The target was a Thoeris anti-defense 2-like domain-containing protein, and the sequence shown may be just one domain of it.

Target sequence: MRFGEALDDVFKYGHTMRRECWNNTLHVGYRLPDGRSEITTGYFYVKCDDVTAPYIPDALDMTAHDWVVDE

The starting design was an 87-residue minibinder: GPSRVAYVLLRFREGGREVEIELDINLDSLEVRAVVRTPEGVRVTSFTASSFTEMRMKILQIIKREYKGKASVFINSYGITIILEPQ

Backbone model:
């Protein structure tokens, strides 16, 4: 699927998304604020095994058609 | 235009253990060569990423295997920035 379709699914349903060509442990999700940090809005994150970082999409990600959504 | 190449050298000590991580990055082809030098030996890793997202996370994994403090990686077609924060 396309980036926008996958992103909408992750945002609305709390699923995760990944490029089919990525390592099977690399994925993007959406996290709501939990009141424990100074972050007061939801944010997209990228995770690979035990490493997590803010998701910053690039043009290759945004134009890719190989997105897969996982429940 | 010409290929955009980045070179990064990270050097840090945790206790008496000295670690050096050398990164050679091609920002156009998304190729990375990493050399990790530790007292236990040298580890060489080479990969081609499908995007800057994959490149970023693989570089972060390489760093976090050795570095216990907070590490941040920012990478795009303009370059790479790596920030190591003490524990």
């Amino acid at each position: 699927m396309r980036f926008g379709e996958a992103l909408d699914d992750v945002f609305k349903y709390g699923h995760t998304m990944r490029r089919e060509c990525w390592n099977n442990t690399l994925h993007v999700g959406y996290r709501l604020p939990d009141g424990r940090s100074e972050i007061t809005t939801g944010y997209f994150y990228v995770k690979c095994d035990d490493v997590t970082a803010p998701y910053i999409p690039d043009a290759l990600d945004m134009t890719a058609h190989d997105w897969v959504v996982d429940e | 235009g010409p290929s955009r190449v980045a070179y990064v050298l990270l050097r840090f000590r945790e206790g008496g253990r000295e670690v050096e991580i050398e990164l050679d990055i091609n920002l156009d082809s998304l190729e990375v060569r990493a050399v990790v030098r530790t007292p236990e030996g040298v580890r060489v890793t080479s990969f081609t990423a499908s995007s800057f997202t994959e490149m970023r996370m693989k570089i972060l994994q390489i760093i976090k295997r050795e570095y216990k403090g907070k590490a941040s990686v920012f990478i795009n077609s303009y370059g790479i920035t790596i920030i190591l924060e003490p524990q």

The site on the target combined hydrophobic side chains (Trp22, Leu26, Val46, Cys48, Val51, Leu60), an exposed run of backbone around Pro54 and Ile56, and the acidic Asp49, Asp58 and Asp61. The binder met it with its first helix and the preceding loop. All structures and binding changes described here were computed, and none was checked by measurement.

The first design carried T53S. Predicted verdict: neutral. The binder's Thr53, early in the helix, had rested against the target's Trp22 and Tyr55 and hydrogen-bonded to Asp61. Serine gave up that packing but kept the bond and added others to Ile56 and Asp58, while binder Met57 lost touch with target Cys48. Gains and losses apparently cancelled, and the starting design remained the running best.

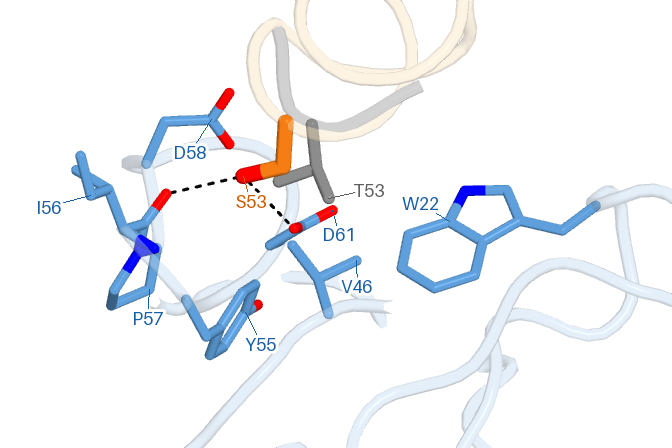
T53S near target Trp22, Ile56, Asp58 and Asp61, with the old side chain gray, the new one orange and target residues blue. Only one of the repeated predictions is pictured each time, with dashes for its possible hydrogen bonds; the description keeps to bonds found in a majority of the models.

With M57H, recognition of the target was expected to deteriorate sharply. The binder's Met57 had reached from the helix across the target's Leu26, Val46, Lys47, Cys48, Val51 and Ala53. Histidine yielded no reliable model of the complex, perhaps because a rigid, polar ring suited this largely greasy patch poorly.

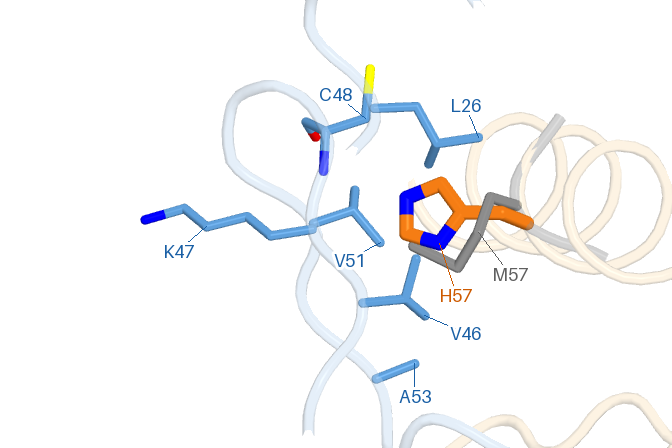
M57H among target Leu26, Val46, Cys48 and Val51.

The predicted effect of L60D on binding was strongly detrimental. Leu60 of the binder's helix had lain against target Val51, and with aspartate the binder could not be placed with confidence. A short, charged side chain probably made a poor neighbor for valine, especially on an already acidic target.

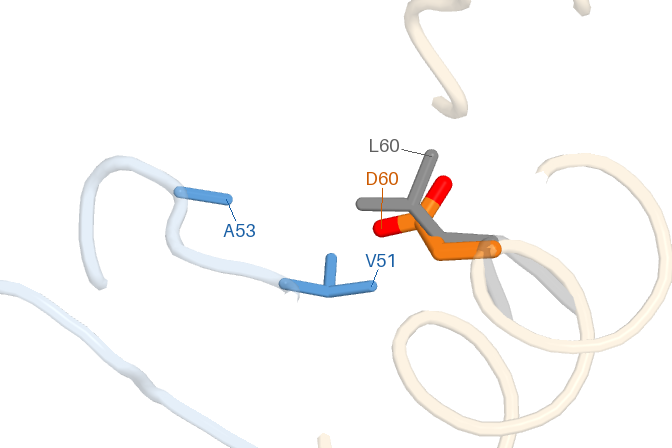
L60D beside target Val51 and Ala53.

L30V/S50W/T53L appeared in the models to impair binding severely. Binder Leu30, in the third strand, had only grazed target Leu60, whereas Ser50 in the loop had touched Cys21 and hydrogen-bonded to Trp22. The substitutions removed the hydroxyls of both Ser50 and Thr53, and no dependable pose emerged. Lost hydrogen bonds were a plausible cause, but no single substitution could be blamed.

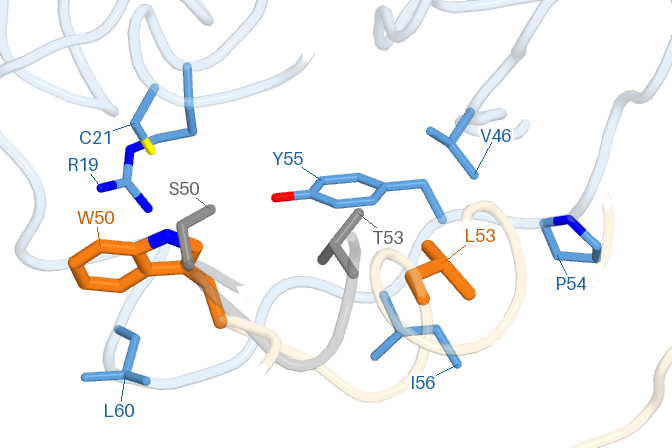
T53L and S50W near target Arg19, Cys21, Tyr55 and Ile56.

Next came L60W. Predicted verdict: a large loss. Tryptophan kept the binder position facing target Val51 hydrophobic, yet the complex became uncertain. Taken with aspartate, this suggested that size and shape mattered here as well as polarity.

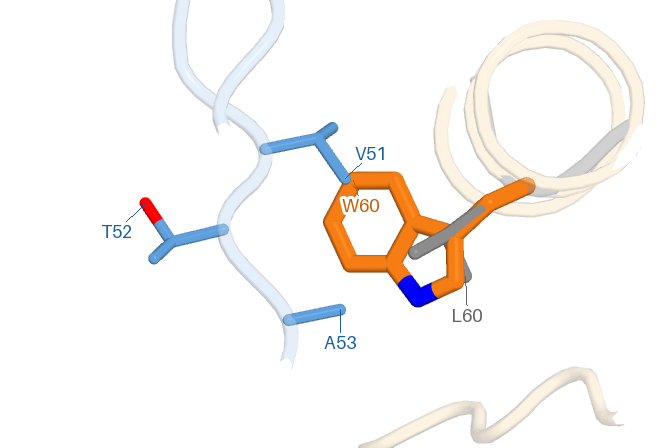
L60W, laid onto the earlier design's pose, beside target Val51, Thr52 and Ala53.

Under T53D, recognition was predicted to weaken greatly, and no convincing pose was found. The hydroxyl of binder Thr53 had bonded to target Asp61, with Asp58 close by. A carboxylate would normally be unable to donate that bond and would probably repel both acids.

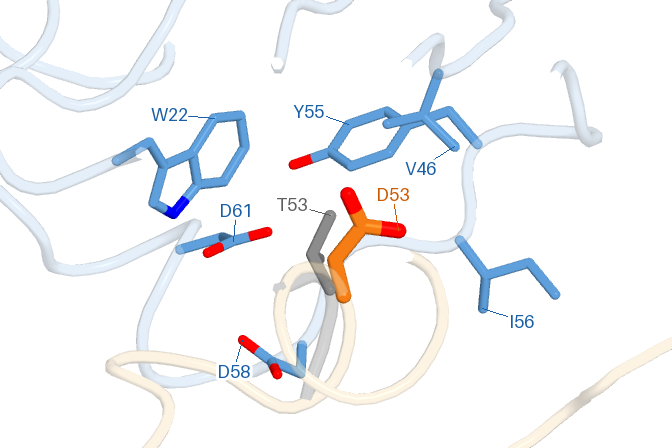
T53D, laid onto the earlier design's pose, near target Trp22, Asp58 and Asp61.

The computed effect of L30W/T53N/E54K was highly unfavorable. The design enlarged the binder's peripheral Leu30, exchanged the Thr53 hydroxyl for an amide, and reversed the charge of Glu54, which had leaned from the helix onto target Trp22 and Leu26. With three changes and no trustworthy structure, the cause stayed unresolved.

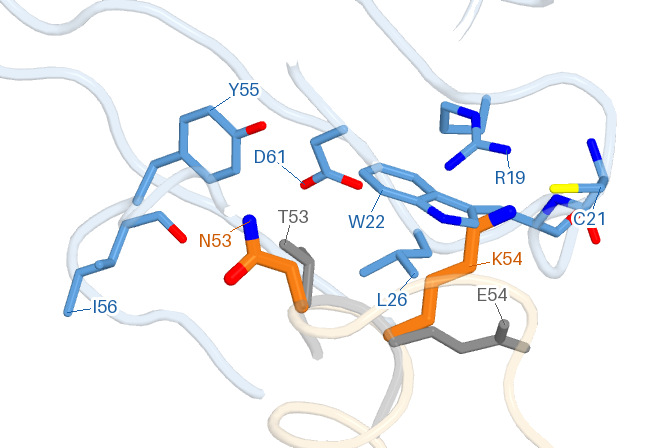
T53N and E54K, laid onto the earlier design's pose, near target Arg19, Trp22, Leu26 and Asp61.

F52Y/T53Q/M57Y appeared, by prediction, to harm binding badly. Binder Phe52, at the head of the helix, had packed against target Asp58 and bonded to it through its backbone. All three side chains grew, and the binder had no settled placement. Crowding near target Asp61 or in the hydrophobic patch was possible, though neither was tested separately here.

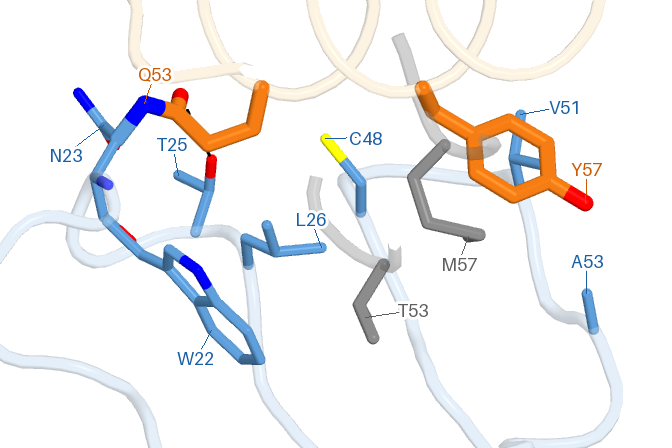
M57Y and T53Q near target Trp22, Leu26, Cys48 and Val51.

L60E followed. Predicted verdict: a plain loss. Like the binder's leucine, glutamate still packed against target Val51, so the contacts alone did not explain the drop. Its extra methylene may have preserved some nonpolar contact that aspartate could not, while its charge remained a burden.

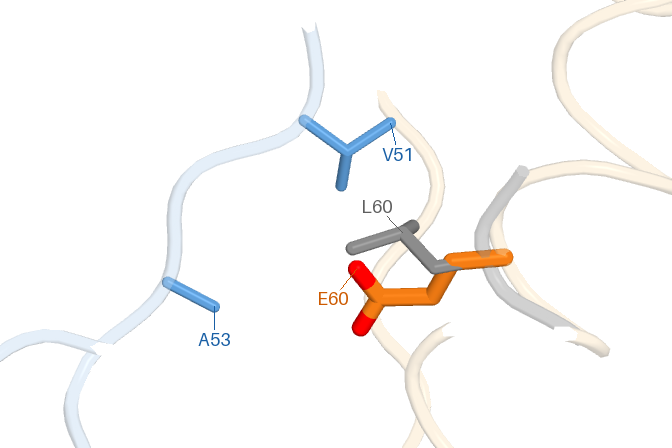
L60E beside target Val51 and Ala53.

With F52Y/T53S/M57I, recognition was expected to improve, and this design became the running best. Binder Tyr52 kept its contacts with target Asp58 and also reached Leu60. Ser53 again bonded to target Ile56, Asp58 and Asp61. Ile57 covered less ground than methionine, touching Val46, Cys48 and Val51, and binder Glu54 traded its packing on target Leu26 for a hydrogen bond to Trp22. Because T53S alone had been neutral, the gain probably involved one or both of the other substitutions, but neither was isolated.

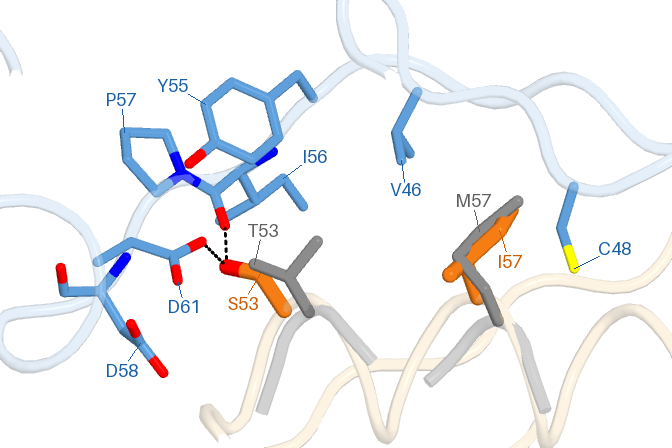
M57I and T53S near target Val46, Cys48, Ile56, Asp58 and Asp61.

The modelled effect of E54R on this new running best was severely detrimental. Binder Glu54 had both packed against target Trp22 and hydrogen-bonded to it, and arginine gave no credible pose. Arginine cannot accept a bond from the indole NH, and its charge may have clashed with the target's nearby Arg19. That reading also fitted the earlier design containing E54K.

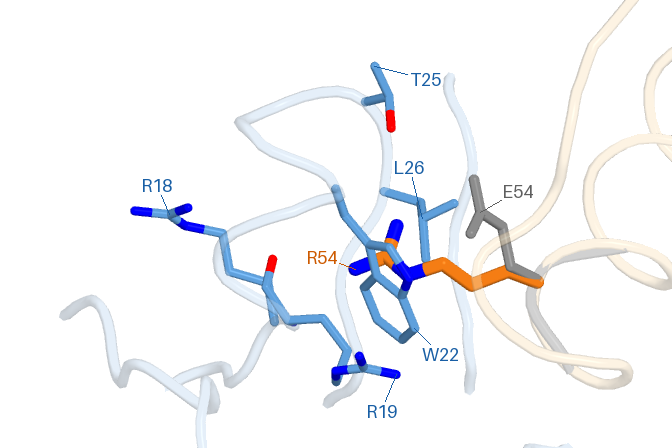
E54R, laid onto the earlier design's pose, near target Arg18, Arg19, Trp22 and Leu26.

S53Y appeared in the calculations to weaken binding drastically, leaving the pose in doubt. Binder Ser53 had sat close against the target, bonding to Ile56, Asp58 and Asp61. Tyrosine also has a hydroxyl, but carries it beyond a ring that probably could not fit there.

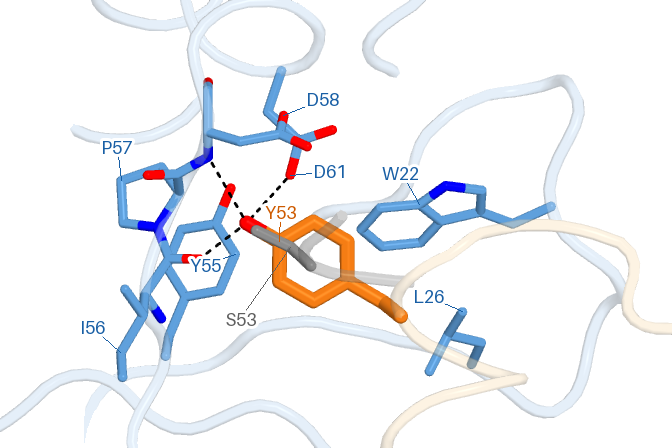
S53Y among target Trp22, Tyr55, Ile56, Asp58 and Asp61.

The next design carried S51T/K58N/L60I. Predicted verdict: a large loss. Ser51 in the binder's loop had hydrogen-bonded to target Asp61. In the helix, Lys58 had merely brushed target Thr25, Leu26 and Cys48, and Leu60 had touched Val51. Although the changes looked mild, no secure pose resulted. Added branching near the backbone at binder position 51 or 60 might have mattered, but the effects could not be separated.

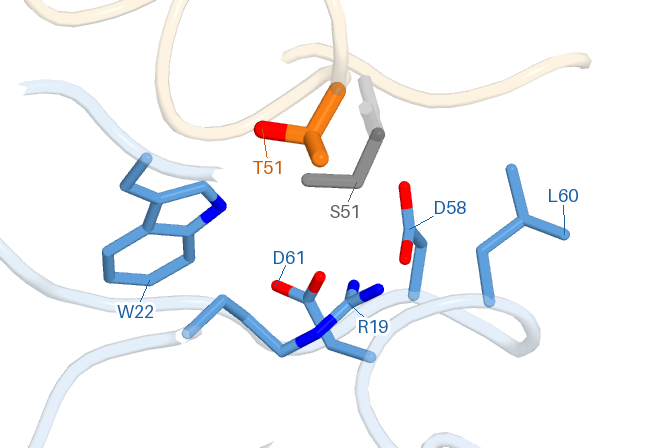
S51T near target Trp22, Asp58, Leu60 and Asp61.

With S53W, recognition was predicted to fall steeply, and the complex could not be modelled reliably. Tryptophan removed the binder's hydroxyl next to target Asp61 and added the bulkiest side chain of all. Every variant at this position was consistent with a cramped, polar niche suited to serine or threonine.

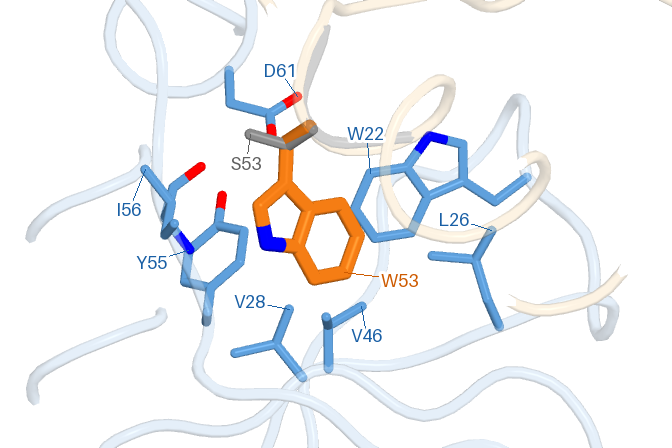
S53W, laid onto the earlier design's pose, among target Trp22, Val46, Tyr55 and Asp61.

The predicted effect of Q61V was strongly favorable, and it joined F52Y/T53S/M57I in the running best. Gln61, farther along the binder's helix, had hydrogen-bonded to target Asp49 and touched Val51. Valine gave up the bond and packed against both Cys48 and Val51, while binder Leu60 lost its contact with Val51. A compact nonpolar group on this patch was probably worth more than a hydrogen bond that water could readily replace.

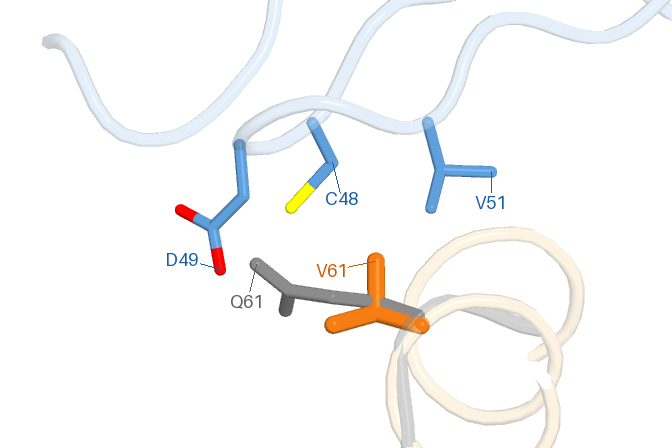
Q61V beside target Cys48, Asp49 and Val51.

R56W appeared in the models to impair binding greatly. Arg56 in the binder's helix had hydrogen-bonded to the backbone of target Pro54 and packed against Ile56, whereas tryptophan touched only Ala53. Binder Ile57 and Lys58 picked up target Leu26 and binder Leu60 regained Val51, but Ile57 lost Cys48. The new packing apparently did not make up for the lost backbone bond and the shifted fit.

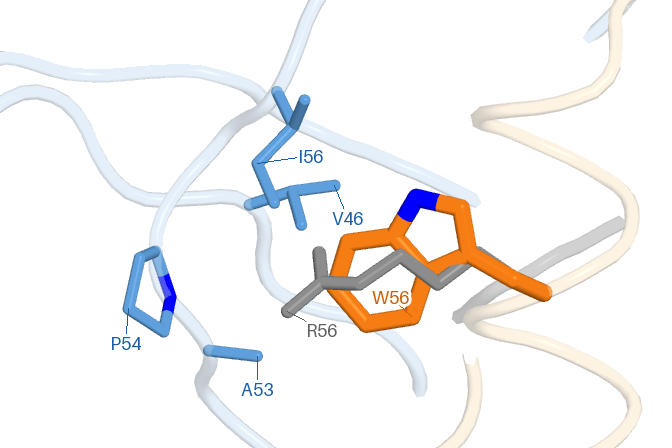
R56W near target Val46, Ala53, Pro54 and Ile56.

The best design overall was therefore F52Y/T53S/M57I/Q61V, which had a confidently modelled interface and was predicted to bind far better than the start.

Final sequence: GPSRVAYVLLRFREGGREVEIELDINLDSLEVRAVVRTPEGVRVTSFTASSYSEMRIKILVIIKREYKGKASVFINSYGITIILEPQ

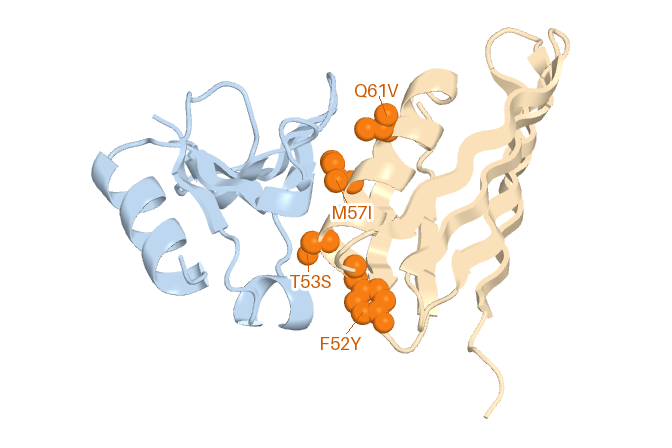
The whole final complex, with the target pale blue, the binder pale orange and the side chains that differ from the start as orange spheres.

The predictions favored a binder that gripped this target with hydrogen bonds at the start of its helix and compact hydrophobic side chains farther along. Binder Ser50 and Ser51 bonded to target Trp22 and Asp61, and Tyr52 lay over Asp58 and Leu60, although none of these positions was varied alone. Position 53 called for a small hydroxyl side chain, serine or threonine, beside target Asp61. Glu54 suited target Trp22, and Arg56 suited the backbone at Pro54. The target's patch of Val46, Cys48 and Val51 favored aliphatic partners: isoleucine or methionine at binder position 57 and, most clearly, valine at 61. Leucine remained the best residue tried at 60, despite losing its contact with Val51. At the edge of the final model, binder Lys64 packed against target Val51 and Arg65 formed a salt bridge with Asp49, both untested.

The predictions disfavored acids at binder positions 53 and 60, a positive charge at 54, histidine at 57, and large aromatic side chains at 53, 56 and 60.